# Redesigning a minibinder against a Rhizobium cyclase-domain protein

The target is an adenylate/guanylate cyclase domain-containing protein from Rhizobium, and the sequence shown may be just one domain of it. The binding site spans a helix, the loop that follows it, and strands and loops near the C-terminus.

Target sequence: MTVEKPPRSGPSPEEQARIYARRQRERYRFDSSKIARAENVYVAWIDLMGAGHLMSVSLEKPANALVRLHMAVEHAIAKKTSIETLPINDGVFILSQHKSDIEQVVRSVMIDLSSIFISTPDPQNKVLLRGGIAFGPVYRGEAIAAGLAAGKREKHKEALSRVAFGPAIIQAYREEGAAPPYGIAVHESARSFAPPARRLSL

Starting binder, 83 residues: MFDDAVVALHLVLVQLADYPDKKSKNYKKVVDRVFDAVKDEIKESEEVREIFKEILKRALERSRSNPEARKMVEYFLKKIDSL

Predicted starting complex, target first:
């Protein structure tokens, strides 16, 4: 024998408030347990030494240096579909699953900028890179988007396509601090880049 | 090998950072000091040697309007070739 309930004409005001609040939480909630797995990649962070100081006194001088950096990067990656770049301020993250991609791109950029630095009479072209390299997990826009509600994913698709997040990103950025001036430091996570230690003498 | 090139390049660029902005400097003395600091790296690795030569050859091509840089680059190339 079942207990009879009177038919409801609709949700009560209290139930309507709970439904609304739940919809608001779900609409704006990011659920990190739903993001896709990170990929282990090599990450290089390279930036221009001294660009911040130049910006404090002029915008034109840093603009010349930024153009030189990004043109060198675009030239270096022109035929490599396995490489992603994320320009940020006066620097760029370069991501690839392949060590050789990172090695070849960074080397090419260093060669271009070094030859300009040595040969140019124009002080605004005398900027050099400094940077860091690491290896490890990175989440990209598609992987991160899975944590958003479906309507939010499509609404923010373009912005998310430019996002990278993860330990390797942070480590490559921070590893620049260990680099000598005009040099590239390699974090232990990317140990296969690192040569035996050498004494530096000037 | 990549990191060897970075180390050697760093030594060169640190020594050349002020040149030619310091026009009173003797370019041969500057190059000799830099060369002494990096010659072992250049000797021990053909890759480092070739990267250095490529950078300097490109700098030579780009230095038509900078005679002081041209002289310095030509002298540096001669020092490397003498190894």
């Amino acid at each position: 024998m079942t207990v009879e309930k009177p038919p409801r004409s609709g949700p009560s005001p209290e139930e309507q408030a709970r439904i609304y609040a739940r919809r608001q939480r779900e609409r704006y909630r990011f659920d990190s347990s739903k993001i896709a797995r990170a990929e282990n990649v090599y990450v290089a962070w390279i930036d221009l030494m001294g660009a911040g100081h130049l910006m404090s006194v002029s915008l034109e001088k840093p603009a010349n240096a930024l153009v030189r950096l990004h043109m060198a990067v675009e030239h270096a990656i022109a035929k490599k579909t396995s490489i992603e770049t994320l320009p940020i301020n006066d620097g760029v993250f370069i991501l690839s699953q392949h060590k050789s991609d990172i090695e070849q791109v960074v080397r090419s950029v260093m060669i271009d900028l070094s030859s300009i630095f040595i040969s140019t009479p124009d002080p605004q072209n005398k900027v050099l890179l400094r940077g860091g390299i690491a290896f490890g997990p990175v989440y990209r826009g598609e992987a991160i988007a899975a944590g958003l509600a479906a309507g939010k994913r499509e609404k923010h698709k373009e912005a998310l396509s430019r996002v990278a997040f993860g330990p390797a990103i942070i480590q490559a950025y921070r590893e620049e601090g260990a680099a000598p001036p005009y040099g590239i430091a390699v974090h232990e996570s990317a140990r296969s880049f690192a040569p035996p230690a050498r004494r530096l003498s000037l | 090998m990549f990191d060897d090139a970075v180390v050697a390049l760093h030594l060169v660029l640190v020594q050349l950072a002020d040149y030619p902005d310091k026009k009173s400097k003797n370019y041969k003395k500057v190059v000799d000091r830099v060369f002494d600091a990096v010659k072992d790296e250049i000797k021990e690795s053909e890759e480092v040697r070739e990267i250095f030569k490529e950078i300097l050859k490109r700098a030579l091509e780009r230095s038509r309007s900078n005679p002081e840089a041209r002289k310095m680059v030509e002298y540096f190339l001669k020092k490397i070739d003498s190894l």

Helices 1 and 3 of the binder lie against the target helix bearing R107, M110, I111, S114 and I118, while helices 1 and 2 meet the target's tail, R198 to L202. All structures and binding effects here are model predictions, and experiments might show something different.

Each step makes substitutions in the binder and is compared with the working design, the best so far.

## Step 1: A17G and S65I

With A17G and S65I, the modelled interaction gets stronger. In helix 1, A17 only grazes target F117, whereas glycine makes a backbone hydrogen bond to target K126, perhaps because losing the methyl group allows a closer approach. In the loop after helix 3, S65 skims target P121, while isoleucine rests against target S119.

Nearby, binder R62 moves its hydrogen bond from target S115 to S119, N66 makes a backbone hydrogen bond with S119, and R64 gains a salt bridge to target D122. Either substitution could be responsible for the improvement, and both enter the working design.

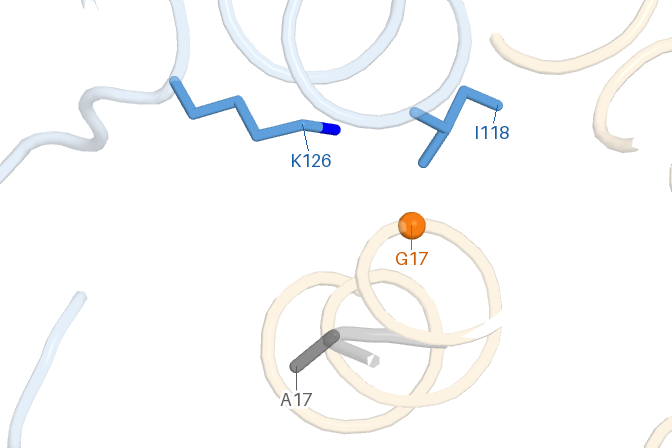
A17G beside target I118 and K126, with the old binder laid onto the new pose, the old side chain gray, the new one orange and target residues blue. In every panel, a dashed line is a polar contact in that particular model; the text follows the consensus of the predictions, so the two can differ.

## Step 2: A5W, V7Y and R58Y

Together, A5W, V7Y and R58Y are expected to reduce affinity sharply, and the binder has no reliable placement. A5 has no lasting target contact, but V7 sits against target G183, where a tyrosine may not fit. R58, in helix 3, lies on target I111 and forms a salt bridge with D112, which an uncharged ring cannot do. All three are discarded.

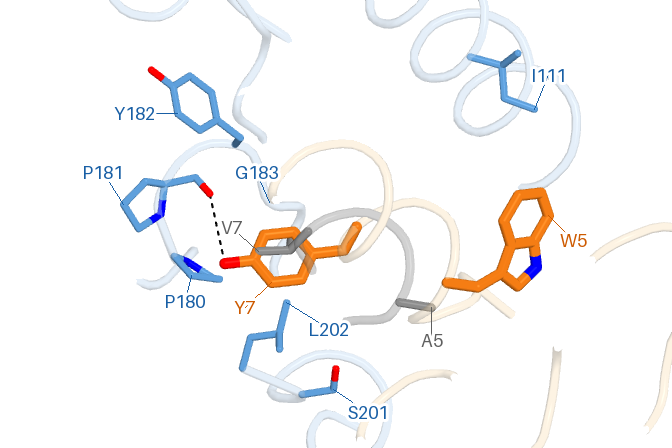
V7Y and A5W, with target I111, P180 to G183, S201 and L202.

## Step 3: V6Y, R33W and E54M

V6Y, R33W and E54M leave the modelled interaction essentially unchanged. Tyrosine keeps valine's contact with target M110 and also reaches G183. In helix 2, tryptophan loses R33's faint contact with target L202, and in helix 3, methionine covers target I111 as glutamate does. These positions seem to have some latitude, although opposing effects could cancel. The working design stays as it is.

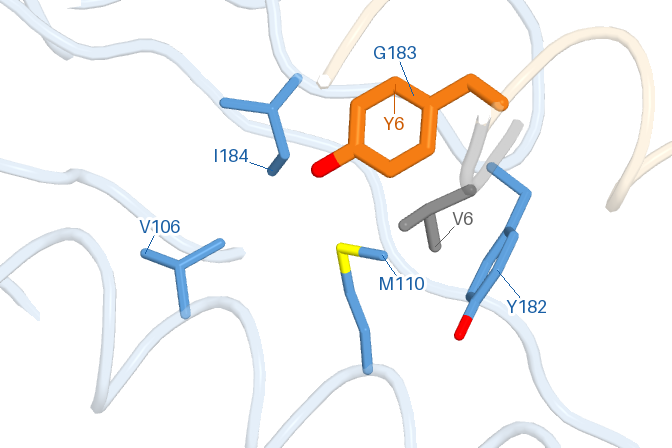
V6Y among target V106, M110, Y182, G183 and I184.

## Step 4: D3E, L13T and V14L

The helix 1 substitutions D3E, L13T and V14L are expected to enhance affinity. D3 touches target P195, while the longer glutamate reaches V186 and hydrogen-bonds to its backbone. L13 lies against target I118. Threonine keeps that contact, adds F117 and L128, and hydrogen-bonds to S114, so its methyl and hydroxyl groups suit a mostly nonpolar patch containing a serine.

At position 14, leucine retains valine's contacts with target F117 and Y182 and extends to L128. The added contacts plausibly outweigh the loss of binder R62's hydrogen bond to target S119. All three substitutions are carried forward.

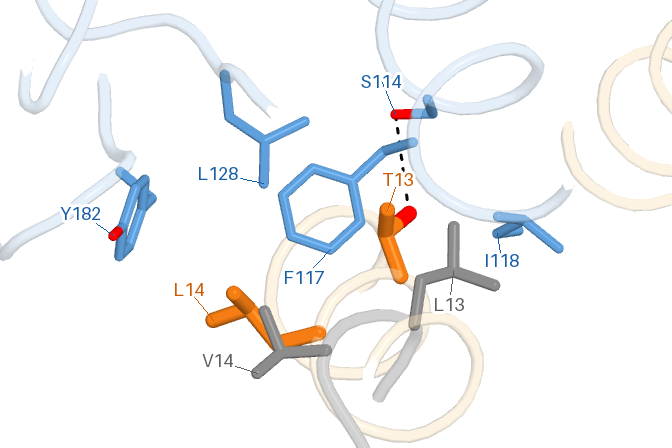
L13T and V14L, with target S114, F117, I118, L128 and Y182.

## Step 5: L9A, H10L and E54V

The modelled interaction gets much weaker with L9A, H10L and E54V. H10 touches target M110, L128, L129 and Y182 and hydrogen-bonds to the Y182 backbone; leucine keeps only M110. A9 still meets target M110 and V54 still meets I111, though with smaller side chains. Binder F2, E3 and V6 also lose contacts, suggesting that helix 1 loosens without the polar anchor at position 10. None is retained.

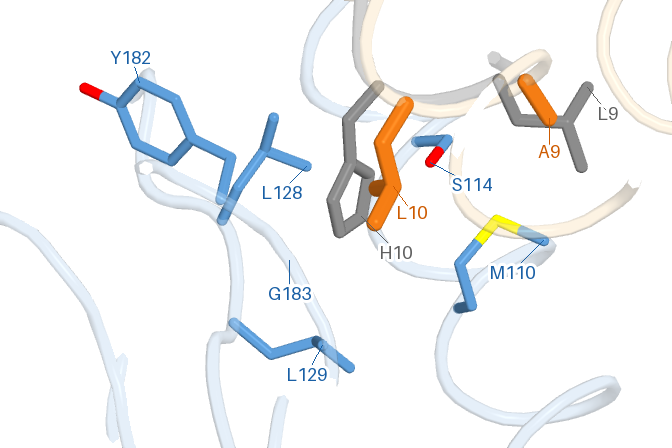
H10L and L9A, with target M110, S114, L128, L129, Y182 and G183.

## Step 6: F2Q, I51P and I55Y

Predicted affinity falls steeply with F2Q, I51P and I55Y, and no dependable complex emerges. F2 nestles among target E103, V106, I133 and F193, a largely nonpolar pocket ill suited to glutamine. I51 and I55 flank target I111. Proline is likely to distort helix 3, and tyrosine may crowd target S114 and S115. Any of these could explain the result, and the set is dropped.

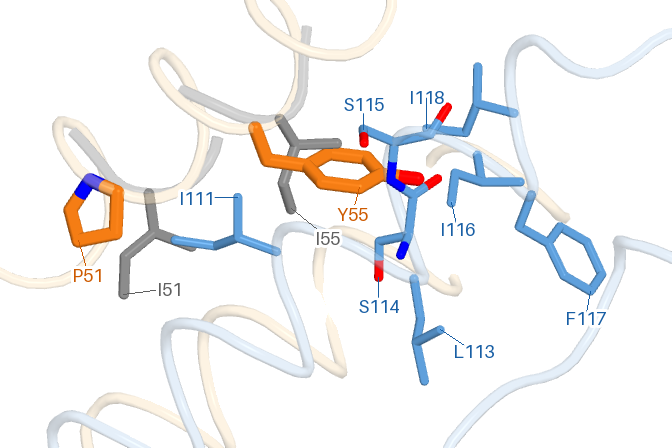
I55Y and I51P laid onto the earlier design's pose, with target I111 and L113 to I118.

## Step 7: L11K, V38I and R62P

L11K, V38I and R62P greatly weaken the modelled interaction, leaving the binder's position uncertain. L11 and V38 meet target L202 and L200, respectively. Lysine brings a charge to these leucines, whereas isoleucine is a mild change. Proline removes R62's unfavorable closeness to the positive target R68, but it also gives up the side chain that lies on target I116 and restricts the loop. The working design is unchanged.

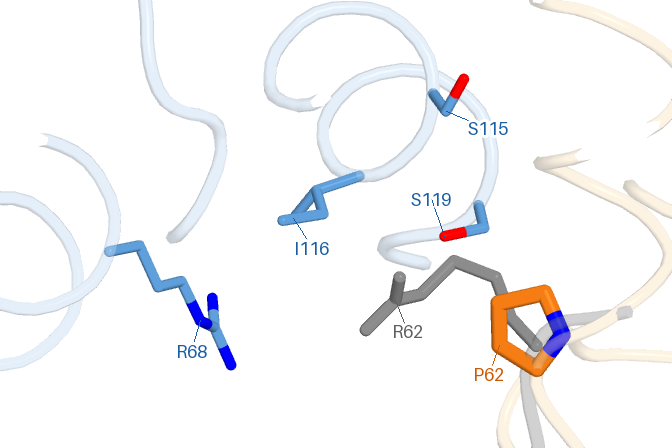
R62P near target R68, S115, I116 and S119.

## Step 8: V12G, E47A and R62Y

A large loss of affinity is expected from V12G, E47A and R62Y. Glycine loses V12's slight contact with target L202 and may destabilize helix 1. Alanine eliminates E47's salt bridge to target R107, along with its proximity to the negative E103. Tyrosine at 62 shifts from target I116 to S119 and T120, and elsewhere binder T13 loses its hydrogen bond to target S114. Relieving like-charge pairs apparently does not offset these losses, so the variant is set aside.

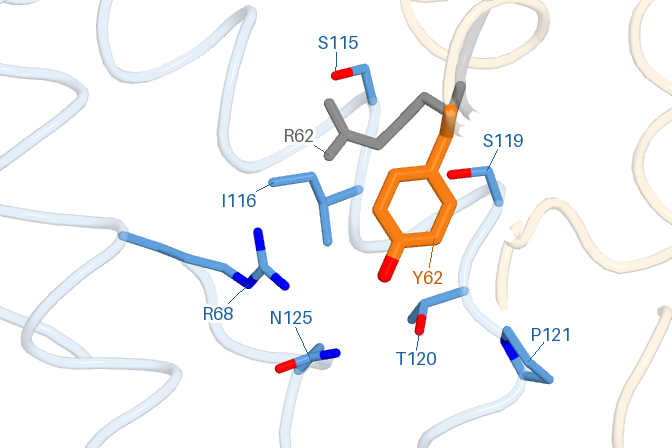
R62Y, with target R68, S115, I116, S119 to P121 and N125.

## Step 9: L16R, E47P and A59K

With L16R, E47P and A59K, the modelled interaction gets far weaker and has no settled geometry. Arginine puts a charge where L16 meets the nonpolar target I118. Proline again removes the salt bridge to target R107 and may disturb helix 3. A59 just brushes target S115 and S119, where lysine may lack room. None of them goes forward.

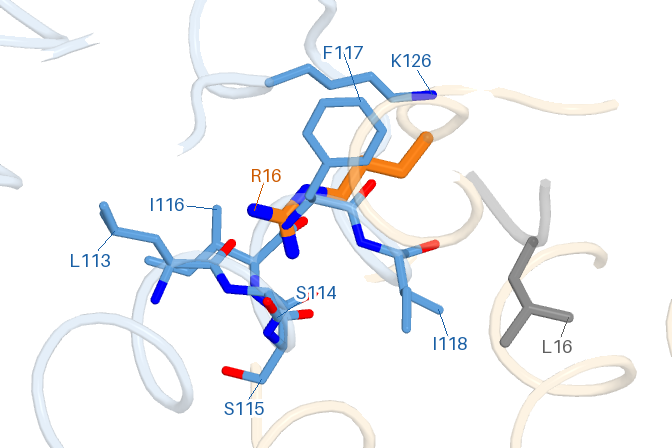
L16R laid onto the earlier design's pose, with target L113 to I118 and K126.

## Step 10: T13I, D21W and E54W

T13I, D21W and E54W are expected to reduce affinity greatly, and no convincing arrangement is found. Isoleucine lacks the hydroxyl that bonds to target S114, although the earlier designs dock with leucine here. Tryptophan at 21 cannot keep aspartate's salt bridge to target K126, and at 54 it may be too bulky beside target I111. The working design stands.

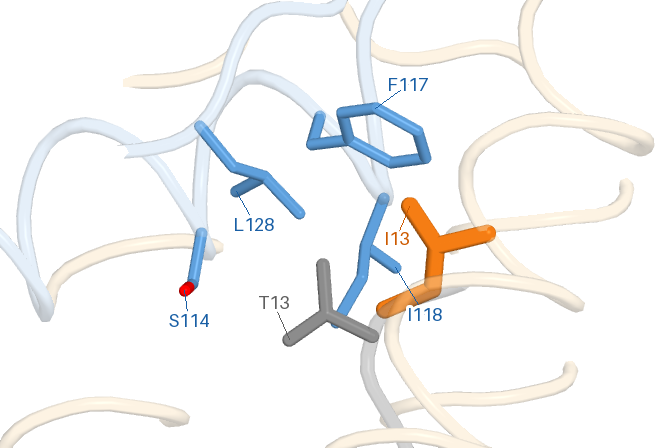
T13I laid onto the earlier design's pose, with target S114, F117, I118 and L128.

## Step 11: E3L and Q15S

The pair E3L and Q15S makes the modelled interaction much weaker. Leucine touches target V186 and F193 but cannot make glutamate's hydrogen bond to the V186 backbone. Serine loses Q15's marginal contact with target L202. Binder F2, V6 and A8 also lose contacts, which suggests that the bond at position 3 helps seat the start of helix 1. Neither substitution is kept.

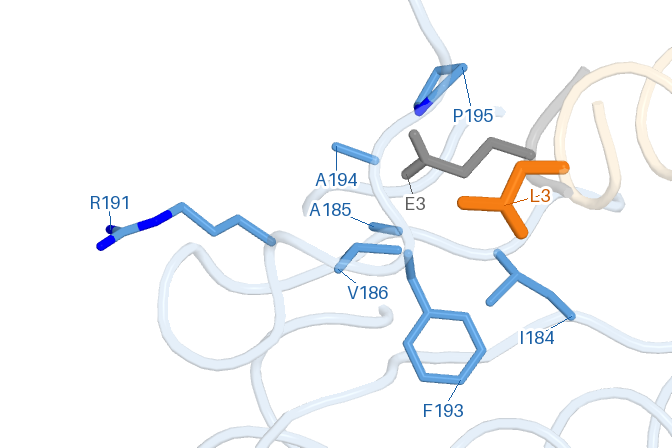
E3L, with target I184 to V186, R191 and F193 to P195.

## Step 12: R58K and R64L

Predicted affinity drops markedly with R58K and R64L. Lysine preserves arginine's contact with target I111 and its salt bridge to D112. Leucine, however, loses R64's salt bridge to target D122 and only skims S119 and P121, making it the likelier cause. Binder T13 and E47 also lose their bonds to target S114 and R107, though D4 gains a salt bridge to target R199. The pair is discarded.

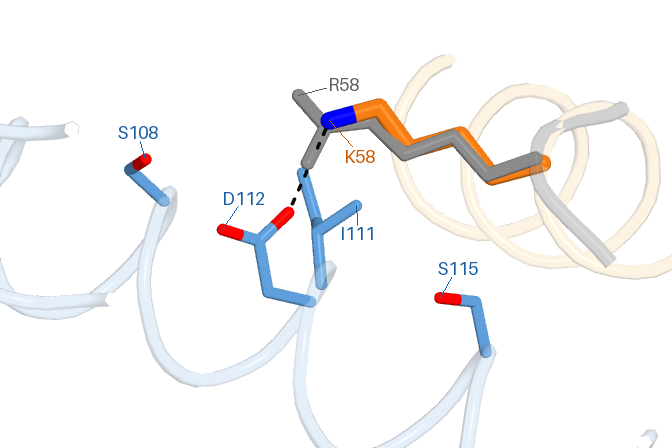
R58K beside target S108, I111, D112 and S115.

## Step 13: L11I, Q15F and D21W

L11I, Q15F and D21W are expected to reduce affinity substantially. None of the new side chains holds a stable contact with the target. Positions 11 and 15 lose target L202, and position 21 loses its salt bridge to target K126. Nonpolar character alone seems insufficient for meeting L202, and shape may matter as well. The working design remains in place.

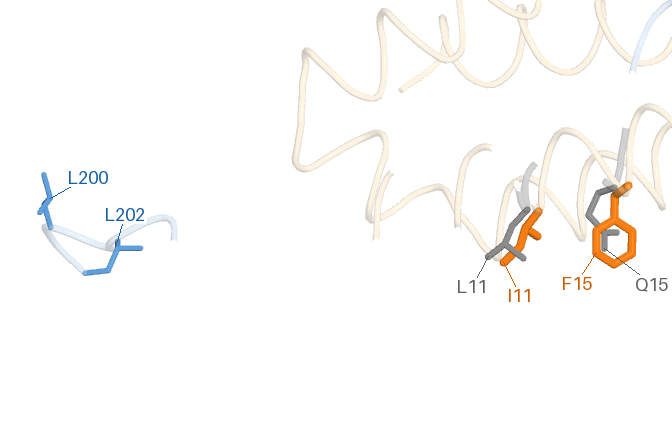
L11I and Q15F, with target L200 and L202.

## Step 14: L16V, E41Q and R58Y

The modelled interaction gets far weaker with L16V, E41Q and R58Y, and the docking becomes unreliable. Valine may be too short to replace L16 against target I118. Glutamine matches the size of E41, which lies on target L200, but removes a negative charge near an arginine-rich tail. R58Y again forfeits the charge that pairs with target D112. All are dropped.

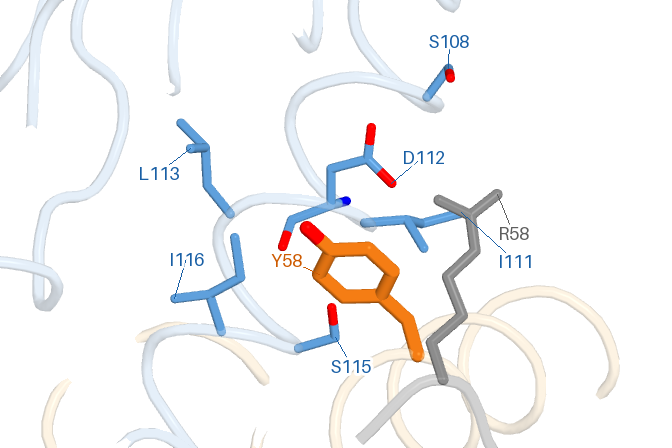
R58Y laid onto the earlier design's pose, with target S108, I111 to L113, S115 and I116.

## Step 15: A5E, H10S and R58K

A5E, H10S and R58K are expected to enhance affinity. Where A5 has no lasting contact, glutamate forms a salt bridge with target R107. Serine gives up histidine's contacts with target M110, L128 and L129, but touches P180 and Y182 and keeps the hydrogen bond to the Y182 backbone. Comparison with H10L suggests that this bond matters more than bulk.

K58 again maintains the contacts with target I111 and D112, supporting the suspicion of R64L in step 12. Binder F2 and E3 gain contacts as well, and all three substitutions are carried forward.

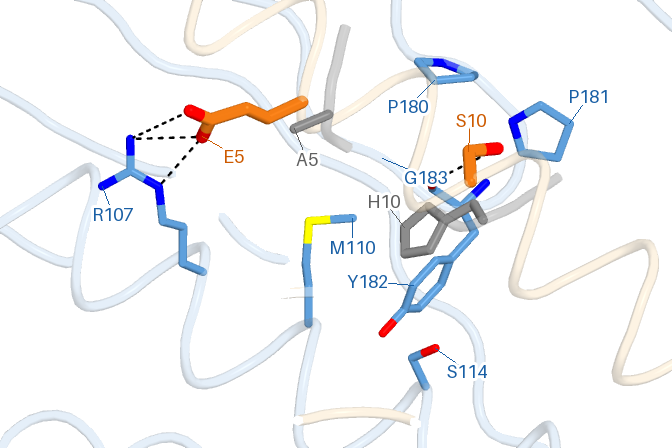
H10S and A5E, with target R107, M110, S114 and P180 to G183.

## The final design

Step 15 gives the best design overall, with a confidently modelled interface and far stronger predicted binding than the start. It carries D3E, A5E, H10S, L13T, V14L, A17G, R58K and S65I.

Final sequence: MFEDEVVALSLVTLQLGDYPDKKSKNYKKVVDRVFDAVKDEIKESEEVREIFKEILKKALERSRINPEARKMVEYFLKKIDSL

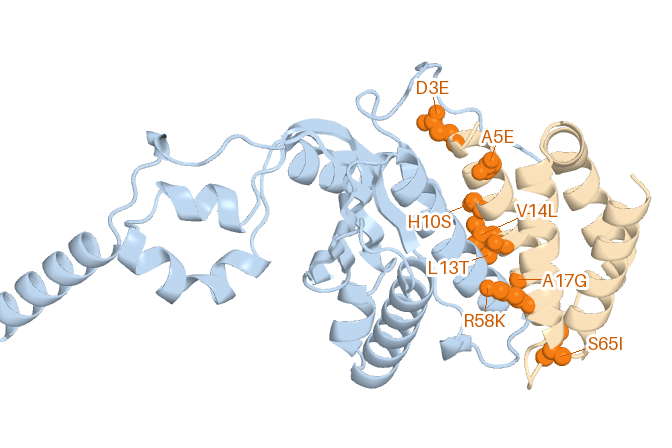
The whole final complex, with the target pale blue, the binder pale orange and side chains that differ from the start as orange spheres.

## What the predictions favor

Because substitutions come in groups, preferences at single positions are inferences. The predictions favor a nonpolar core: binder F2 against target V106 and I133, V6 and L9 against M110, L11 against L200 and L202, L14 against F117 and Y182, L16 against I118, and I51 and I55 around I111.

Beside that core, they favor small hydrogen-bonding side chains, with binder S10 at the target Y182 backbone and T13 at target S114. Binder G17 lies at target K126, and I65 at target S119.

Complementary charges line the rim. Acidic binder residues pair with basic target residues: E3 with R191, E5 and E47 with R107, D4 and E41 with R198, and D21 with K126. Basic residues at binder positions 58 and 64 meet target D112 and D122.

The predictions disfavor trading these hydrogen bonds and salt bridges for hydrophobic bulk, placing charges against the target's nonpolar patches, and putting proline in helix 3 or the loop that follows it.